The target is a four-helix bundle protein from Planctomycetota, possibly one domain of a longer chain: MGRIKGDLRERSFQFAVAIVKLVDGFPHGTKGWTIGKQVLRSGTAVGANIFEADHSMTDADFAHECSIARKEASETQYWLQLCCETGLASSDCTSTLIDEASELTRILGAIVRTTQEYIARKNE

The starting binder is a nanobody (VHH): QVQLVESGGGLVQAGGSLRLSCTASGYISGIDMMAWYRQAPGKERELVAAIILEYAINYADSVKGRFTISRDNTKNTVSLQMDSLKPEDTAVYYCNALKRTPGTDKKIDFWGQGTQVTVSS

Residues are numbered sequentially, not by an antibody scheme. All structures and outcomes here are computed predictions, and none is a measurement.

The site combines a target helix running through Ile107 to Arg121, the nearby Phe62, and an N-terminal loop containing Arg3 and Lys5. The binder's CDR2 forms backbone hydrogen bonds with that loop and lies against the helix, while CDR3 meets the target's charged Glu117 and Arg121. Each variant is made from the best design so far and compared with it.

The first variant, p.Ile52Ala, is far inferior by the score. In CDR2, Ile52 rests against target Thr114 and Thr115, whereas alanine reaches only Thr114. The lost packing probably outweighs a new backbone hydrogen bond from binder Tyr59 to target Tyr118.

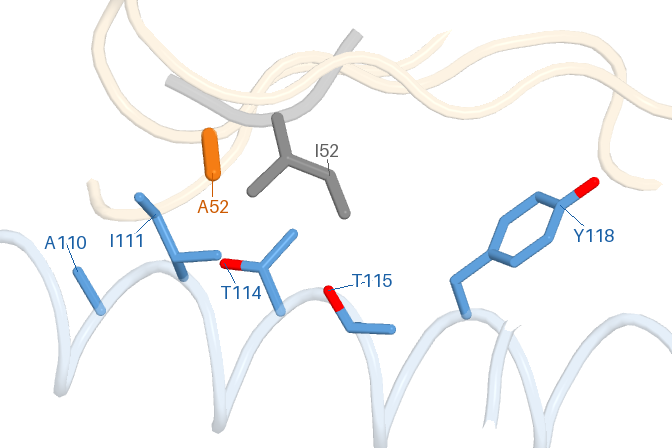
The p.Ile52Ala edit, with the old side chain gray, the new one orange, and target residues including Thr114, Thr115 and Tyr118 blue. Throughout, dashed lines are the polar contacts of just the one model drawn; the discussion ignores those that don't recur across predictions.

Pairing p.Met33Gly with p.Asp109Lys gives a variant that is inferior by the score. Glycine in CDR1 gives up most of methionine's contact with target Thr114 and Tyr118. In CDR3, lysine replaces a salt bridge to target Arg121 with a positive charge beside that arginine. Either change could hurt, and this variant cannot separate them.

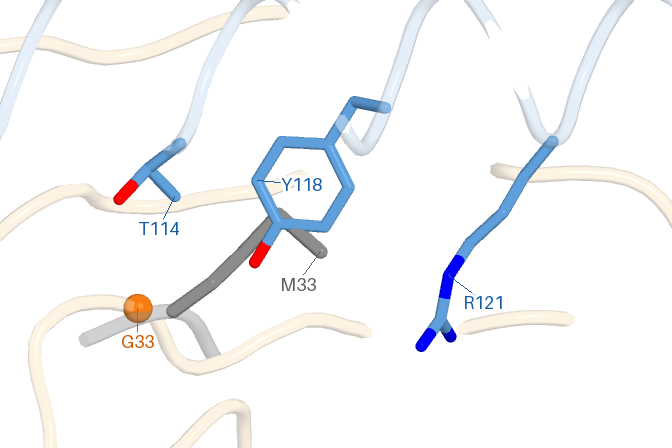
The p.Met33Gly edit beside target Thr114, Tyr118 and Arg121.

With p.Asp32Gly, the design is inferior by the score. This CDR1 position only grazes target Thr114, before and after. Elsewhere, binder Arg100 loses its salt bridge to target Glu117, so the flexible glycine may act indirectly by unsettling neighboring loops.

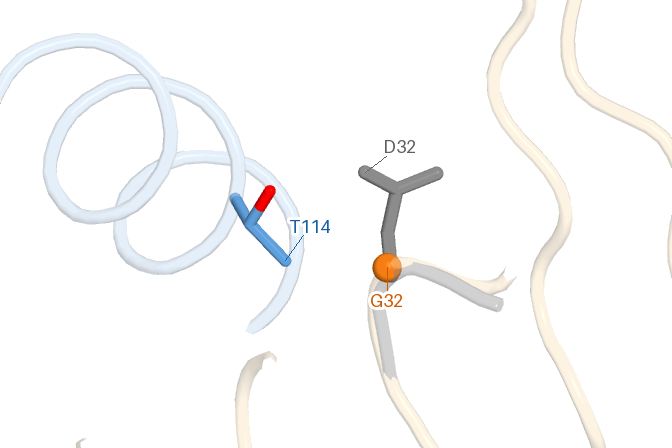
The p.Asp32Gly edit near target Thr114.

Next comes p.Leu53Ile, which is inferior by the score. Leucine in CDR2 touches target Ala110, and isoleucine touches Ile111 as well. The contacts do not explain the decline, a reminder that touching more residues need not mean fitting better.

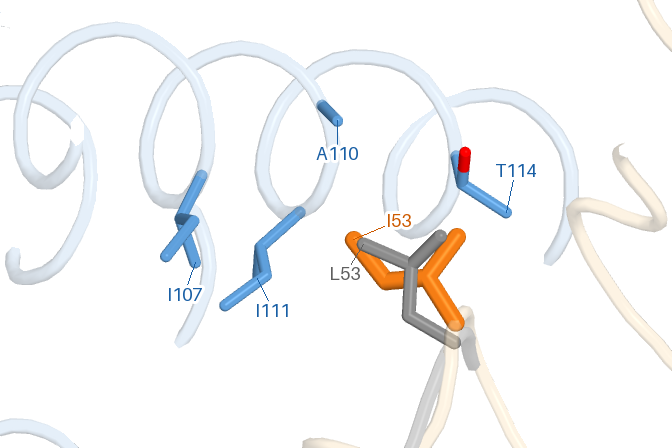
The p.Leu53Ile edit with target Ile107, Ala110, Ile111 and Thr114.

The variant carrying p.Leu98Phe and p.Ile108Leu, both in CDR3, is superior by the score. Leu98 lies against target Arg121, while the broader phenylalanine also covers Glu117, plausibly using the carbon stems of these charged side chains as a packing surface. Binder Lys107 also no longer sits close to the like charge of Arg121. Position 108 has no lasting target contact in either form, though its contribution is not isolated. Both edits are carried forward.

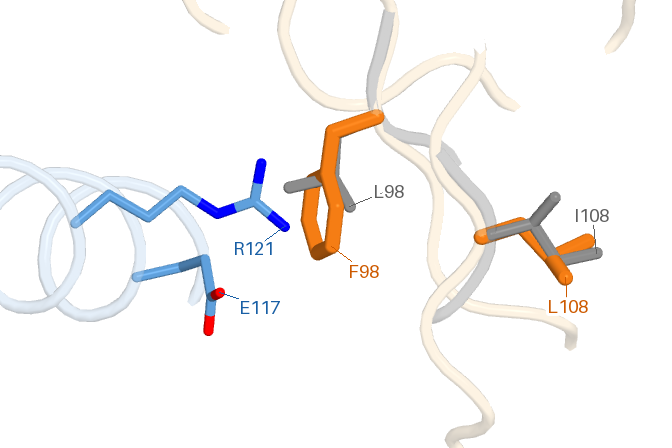
The p.Leu98Phe and p.Ile108Leu edits with target Glu117 and Arg121.

On this new background, p.Ala56Phe is inferior by the score. Alanine in CDR2 sits against target Phe62, and the larger ring adds contact with target Arg3. However, binder Ile57 loses its backbone hydrogen bond to Arg3, and binder Asn58 switches its hydrogen bond from Arg3 to target Asp59. The extra bulk seems to disturb the pairing with the target's loop, despite some new packing on the helix.

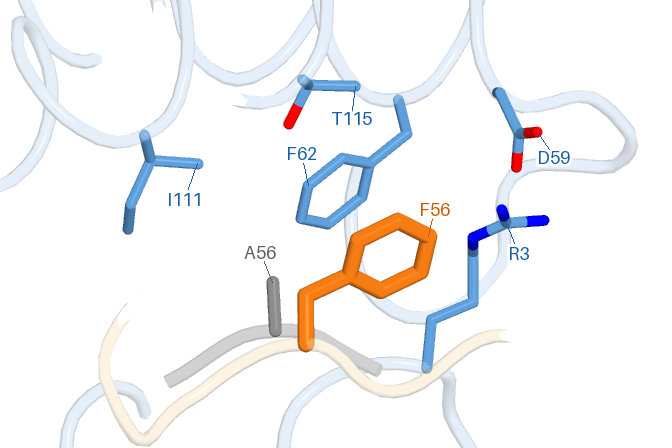
The p.Ala56Phe edit among target residues including Arg3, Asp59 and Phe62.

One position along, p.Ile57Val is superior by the score and joins the best design so far. Valine keeps the backbone hydrogen bond to target Arg3 and the contact with Lys5, and now also nestles against Arg3. A branched side chain one carbon smaller may fit this loop more neatly, even though binder Leu53 loses a contact with target Ile111.

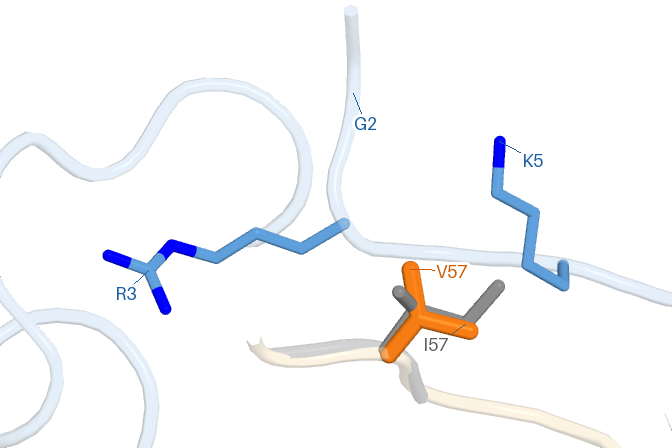
The p.Ile57Val edit beside target Gly2, Arg3 and Lys5.

By the score, p.Asn58Lys is far inferior. Asparagine in CDR2 hydrogen-bonds to target Arg3 and touches Tyr118. Lysine still touches Tyr118 but trades the hydrogen bond for a salt bridge with target Asp59. Although other contacts form, binder Met33 and Ala50 come away from Tyr118, and binder Ile52 from target Thr115. The new charge pair apparently comes at the expense of central packing.

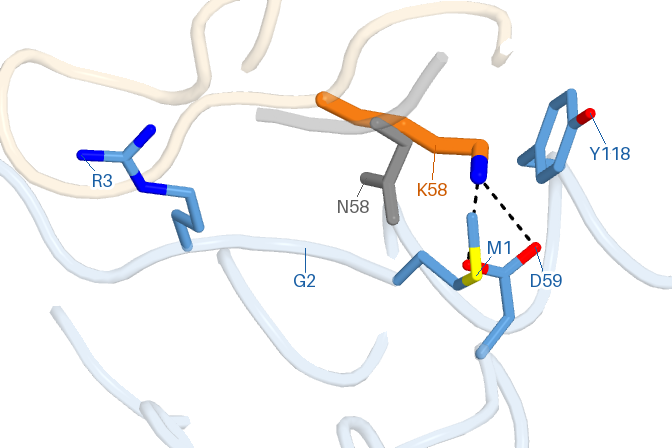
The p.Asn58Lys edit with target residues including Arg3, Asp59 and Tyr118.

The p.Ile52Phe variant is inferior by the score. The ring retains isoleucine's contacts with target Thr114 and Thr115 and adds Tyr118, but binder Tyr55 loses touch with target Ile111. Together with the alanine result, this suggests that a medium-sized side chain suits position 52, with too little bulk costing more than too much.

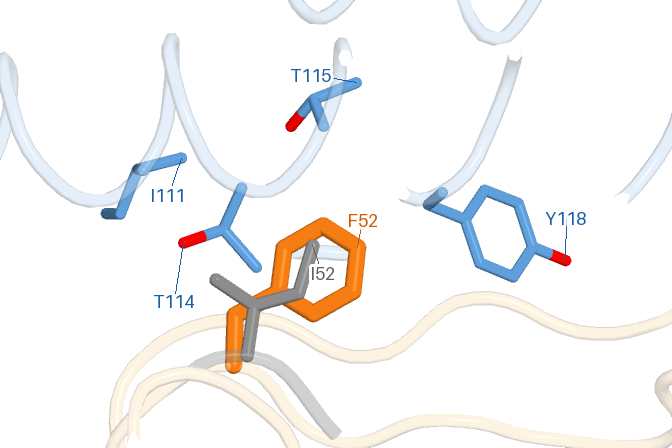
The p.Ile52Phe edit against target Ile111, Thr114, Thr115 and Tyr118.

Introducing p.Thr104Ala leaves the score essentially unchanged. Neither side chain at this CDR3 position makes lasting contact with the target, which fits the neutral result. The edit is not kept.

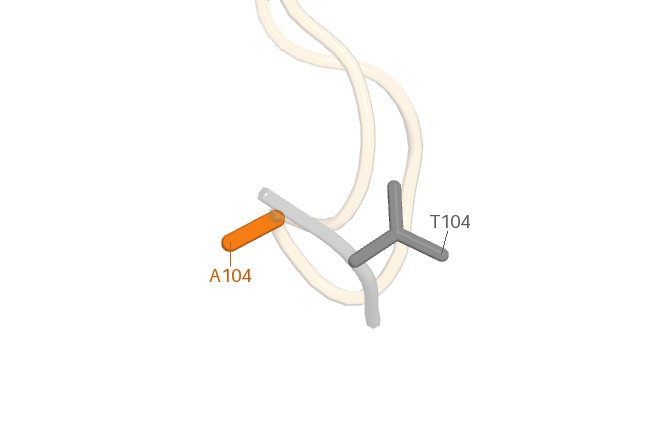
The p.Thr104Ala edit, with no target residue near enough to be drawn.

The p.Glu54Gln variant is about level by the score with the best design so far. Both residues merely brush target Lys5 and Gly6, so the charge at this CDR2 position appears to matter little. Glutamate stays.

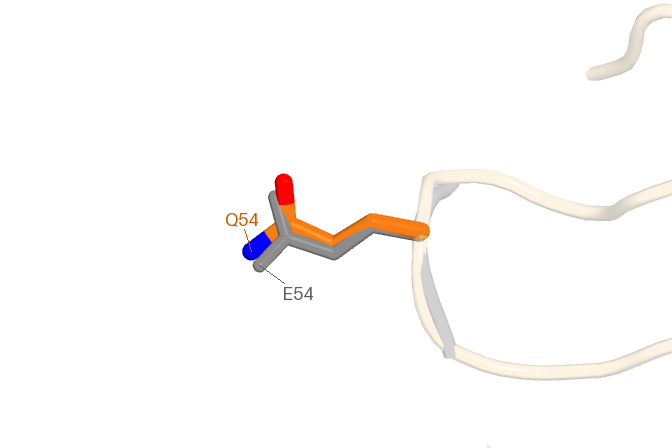
The p.Glu54Gln edit, with no target residue in drawing range.

With p.Asp109Glu, the variant is far inferior by the score. Aspartate forms a salt bridge with target Arg121, but glutamate holds no stable target contact despite having the same charge. Packing also lapses between binder Met33, Tyr55 and Lys107 and target Tyr118, Ile111 and Glu117, respectively. The bridge seems to depend on side-chain length as well as charge.

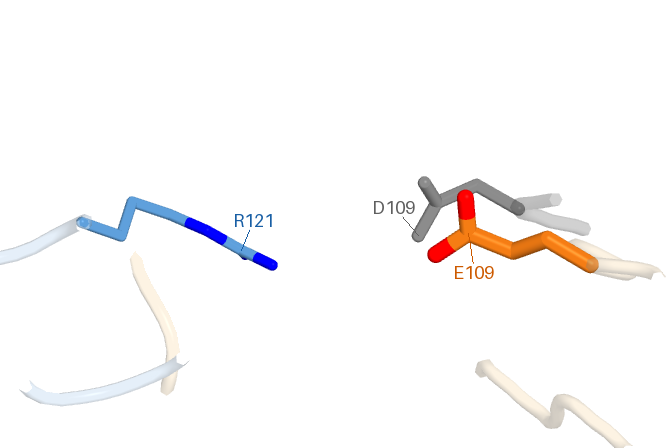
The p.Asp109Glu edit near target Arg121.

The edit p.Phe98Ile makes the design far inferior by the score. Where the ring lies across target Glu117 and Arg121, isoleucine scarcely reaches either, and binder Tyr55 also loses contact with target Ile111. Because binder Leu108 is still present, this supports a role for Phe98 itself, probably through its reach and flat surface.

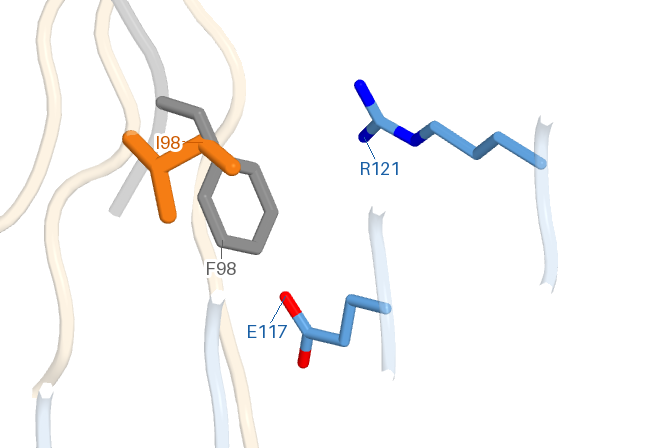
The p.Phe98Ile edit with target Glu117 and Arg121.

Combining p.Tyr55Phe and p.Asn58Lys yields a variant that is far inferior by the score. Without its hydroxyl, CDR2 residue 55 keeps the backbone hydrogen bond to target Lys5 and the packing against Leu8 and Ile107, but loses Ile111. Binder Lys58 again pairs with target Asp59, and here sits close to the positive Arg3. The same packing on target Tyr118 and Thr115 disappears as with p.Asn58Lys alone, so lysine could account for the outcome, leaving the effect of p.Tyr55Phe uncertain.

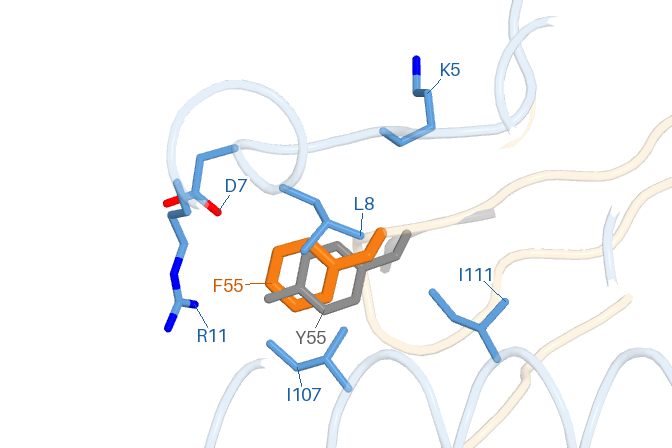
The p.Tyr55Phe edit among target residues including Lys5, Leu8, Ile107 and Ile111.

The p.Asn58Met variant is superior by the score and is kept. Methionine gives up asparagine's hydrogen bond to target Arg3, but lies against Phe62 as well as Tyr118, and binder Leu53 regains contact with target Ile111. Methionine and lysine are both long and flexible, so their contrast suggests that an uncharged, hydrophobic chain suits these aromatic neighbors, while a positive tip is drawn toward target Asp59.

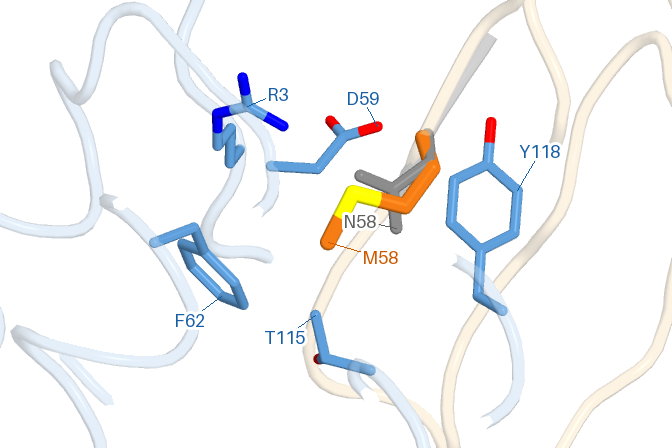
The p.Asn58Met edit with target residues including Arg3, Phe62 and Tyr118.

The best design overall carries p.Ile57Val, p.Asn58Met, p.Leu98Phe and p.Ile108Leu. It is far superior to the start by the score, and its interface is predicted with confidence.

Its sequence is: QVQLVESGGGLVQAGGSLRLSCTASGYISGIDMMAWYRQAPGKERELVAAIILEYAVMYADSVKGRFTISRDNTKNTVSLQMDSLKPEDTAVYYCNAFKRTPGTDKKLDFWGQGTQVTVSS

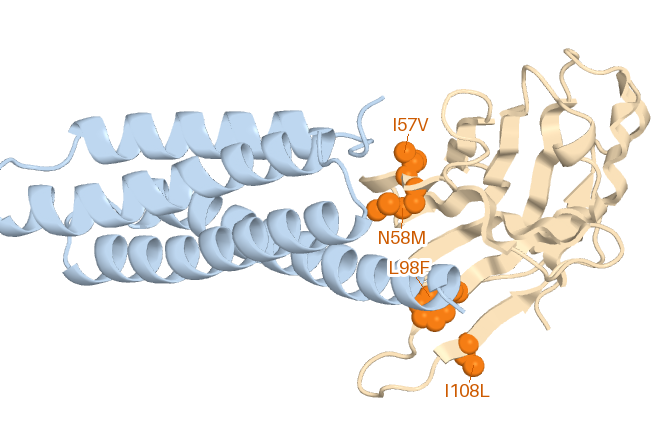
The whole final complex, with the target pale blue, the binder pale orange, and side chains that differ from the start as orange spheres.

Against this target, the predictions favor a CDR2 that combines backbone pairing with closely fitted hydrophobic side chains. Binder Tyr55 and Val57 hydrogen-bond to the backbone of target Lys5 and Arg3, with a small Ala56 between them. Binder Ile52 covers target Thr114 and Thr115, Leu53 meets target Ala110 and Ile111, and Met58 spans target Phe62 and Tyr118. Binder Met33, Leu47 and Ala50 complete the packing around that tyrosine.

In CDR3, the predictions favor an aromatic ring at 98 across target Glu117 and Arg121, and the short acid Asp109 opposite Arg121. Binder Arg100 and Lys107 pair with Glu117, though neither is tested by an edit. The substitutions tried at binder positions 54 and 104 make little difference. The predictions disfavor glycine at 32, alanine or phenylalanine at 52, isoleucine at 53 or 98, a bulky ring at 56, lysine at 58 and a longer side chain at 109.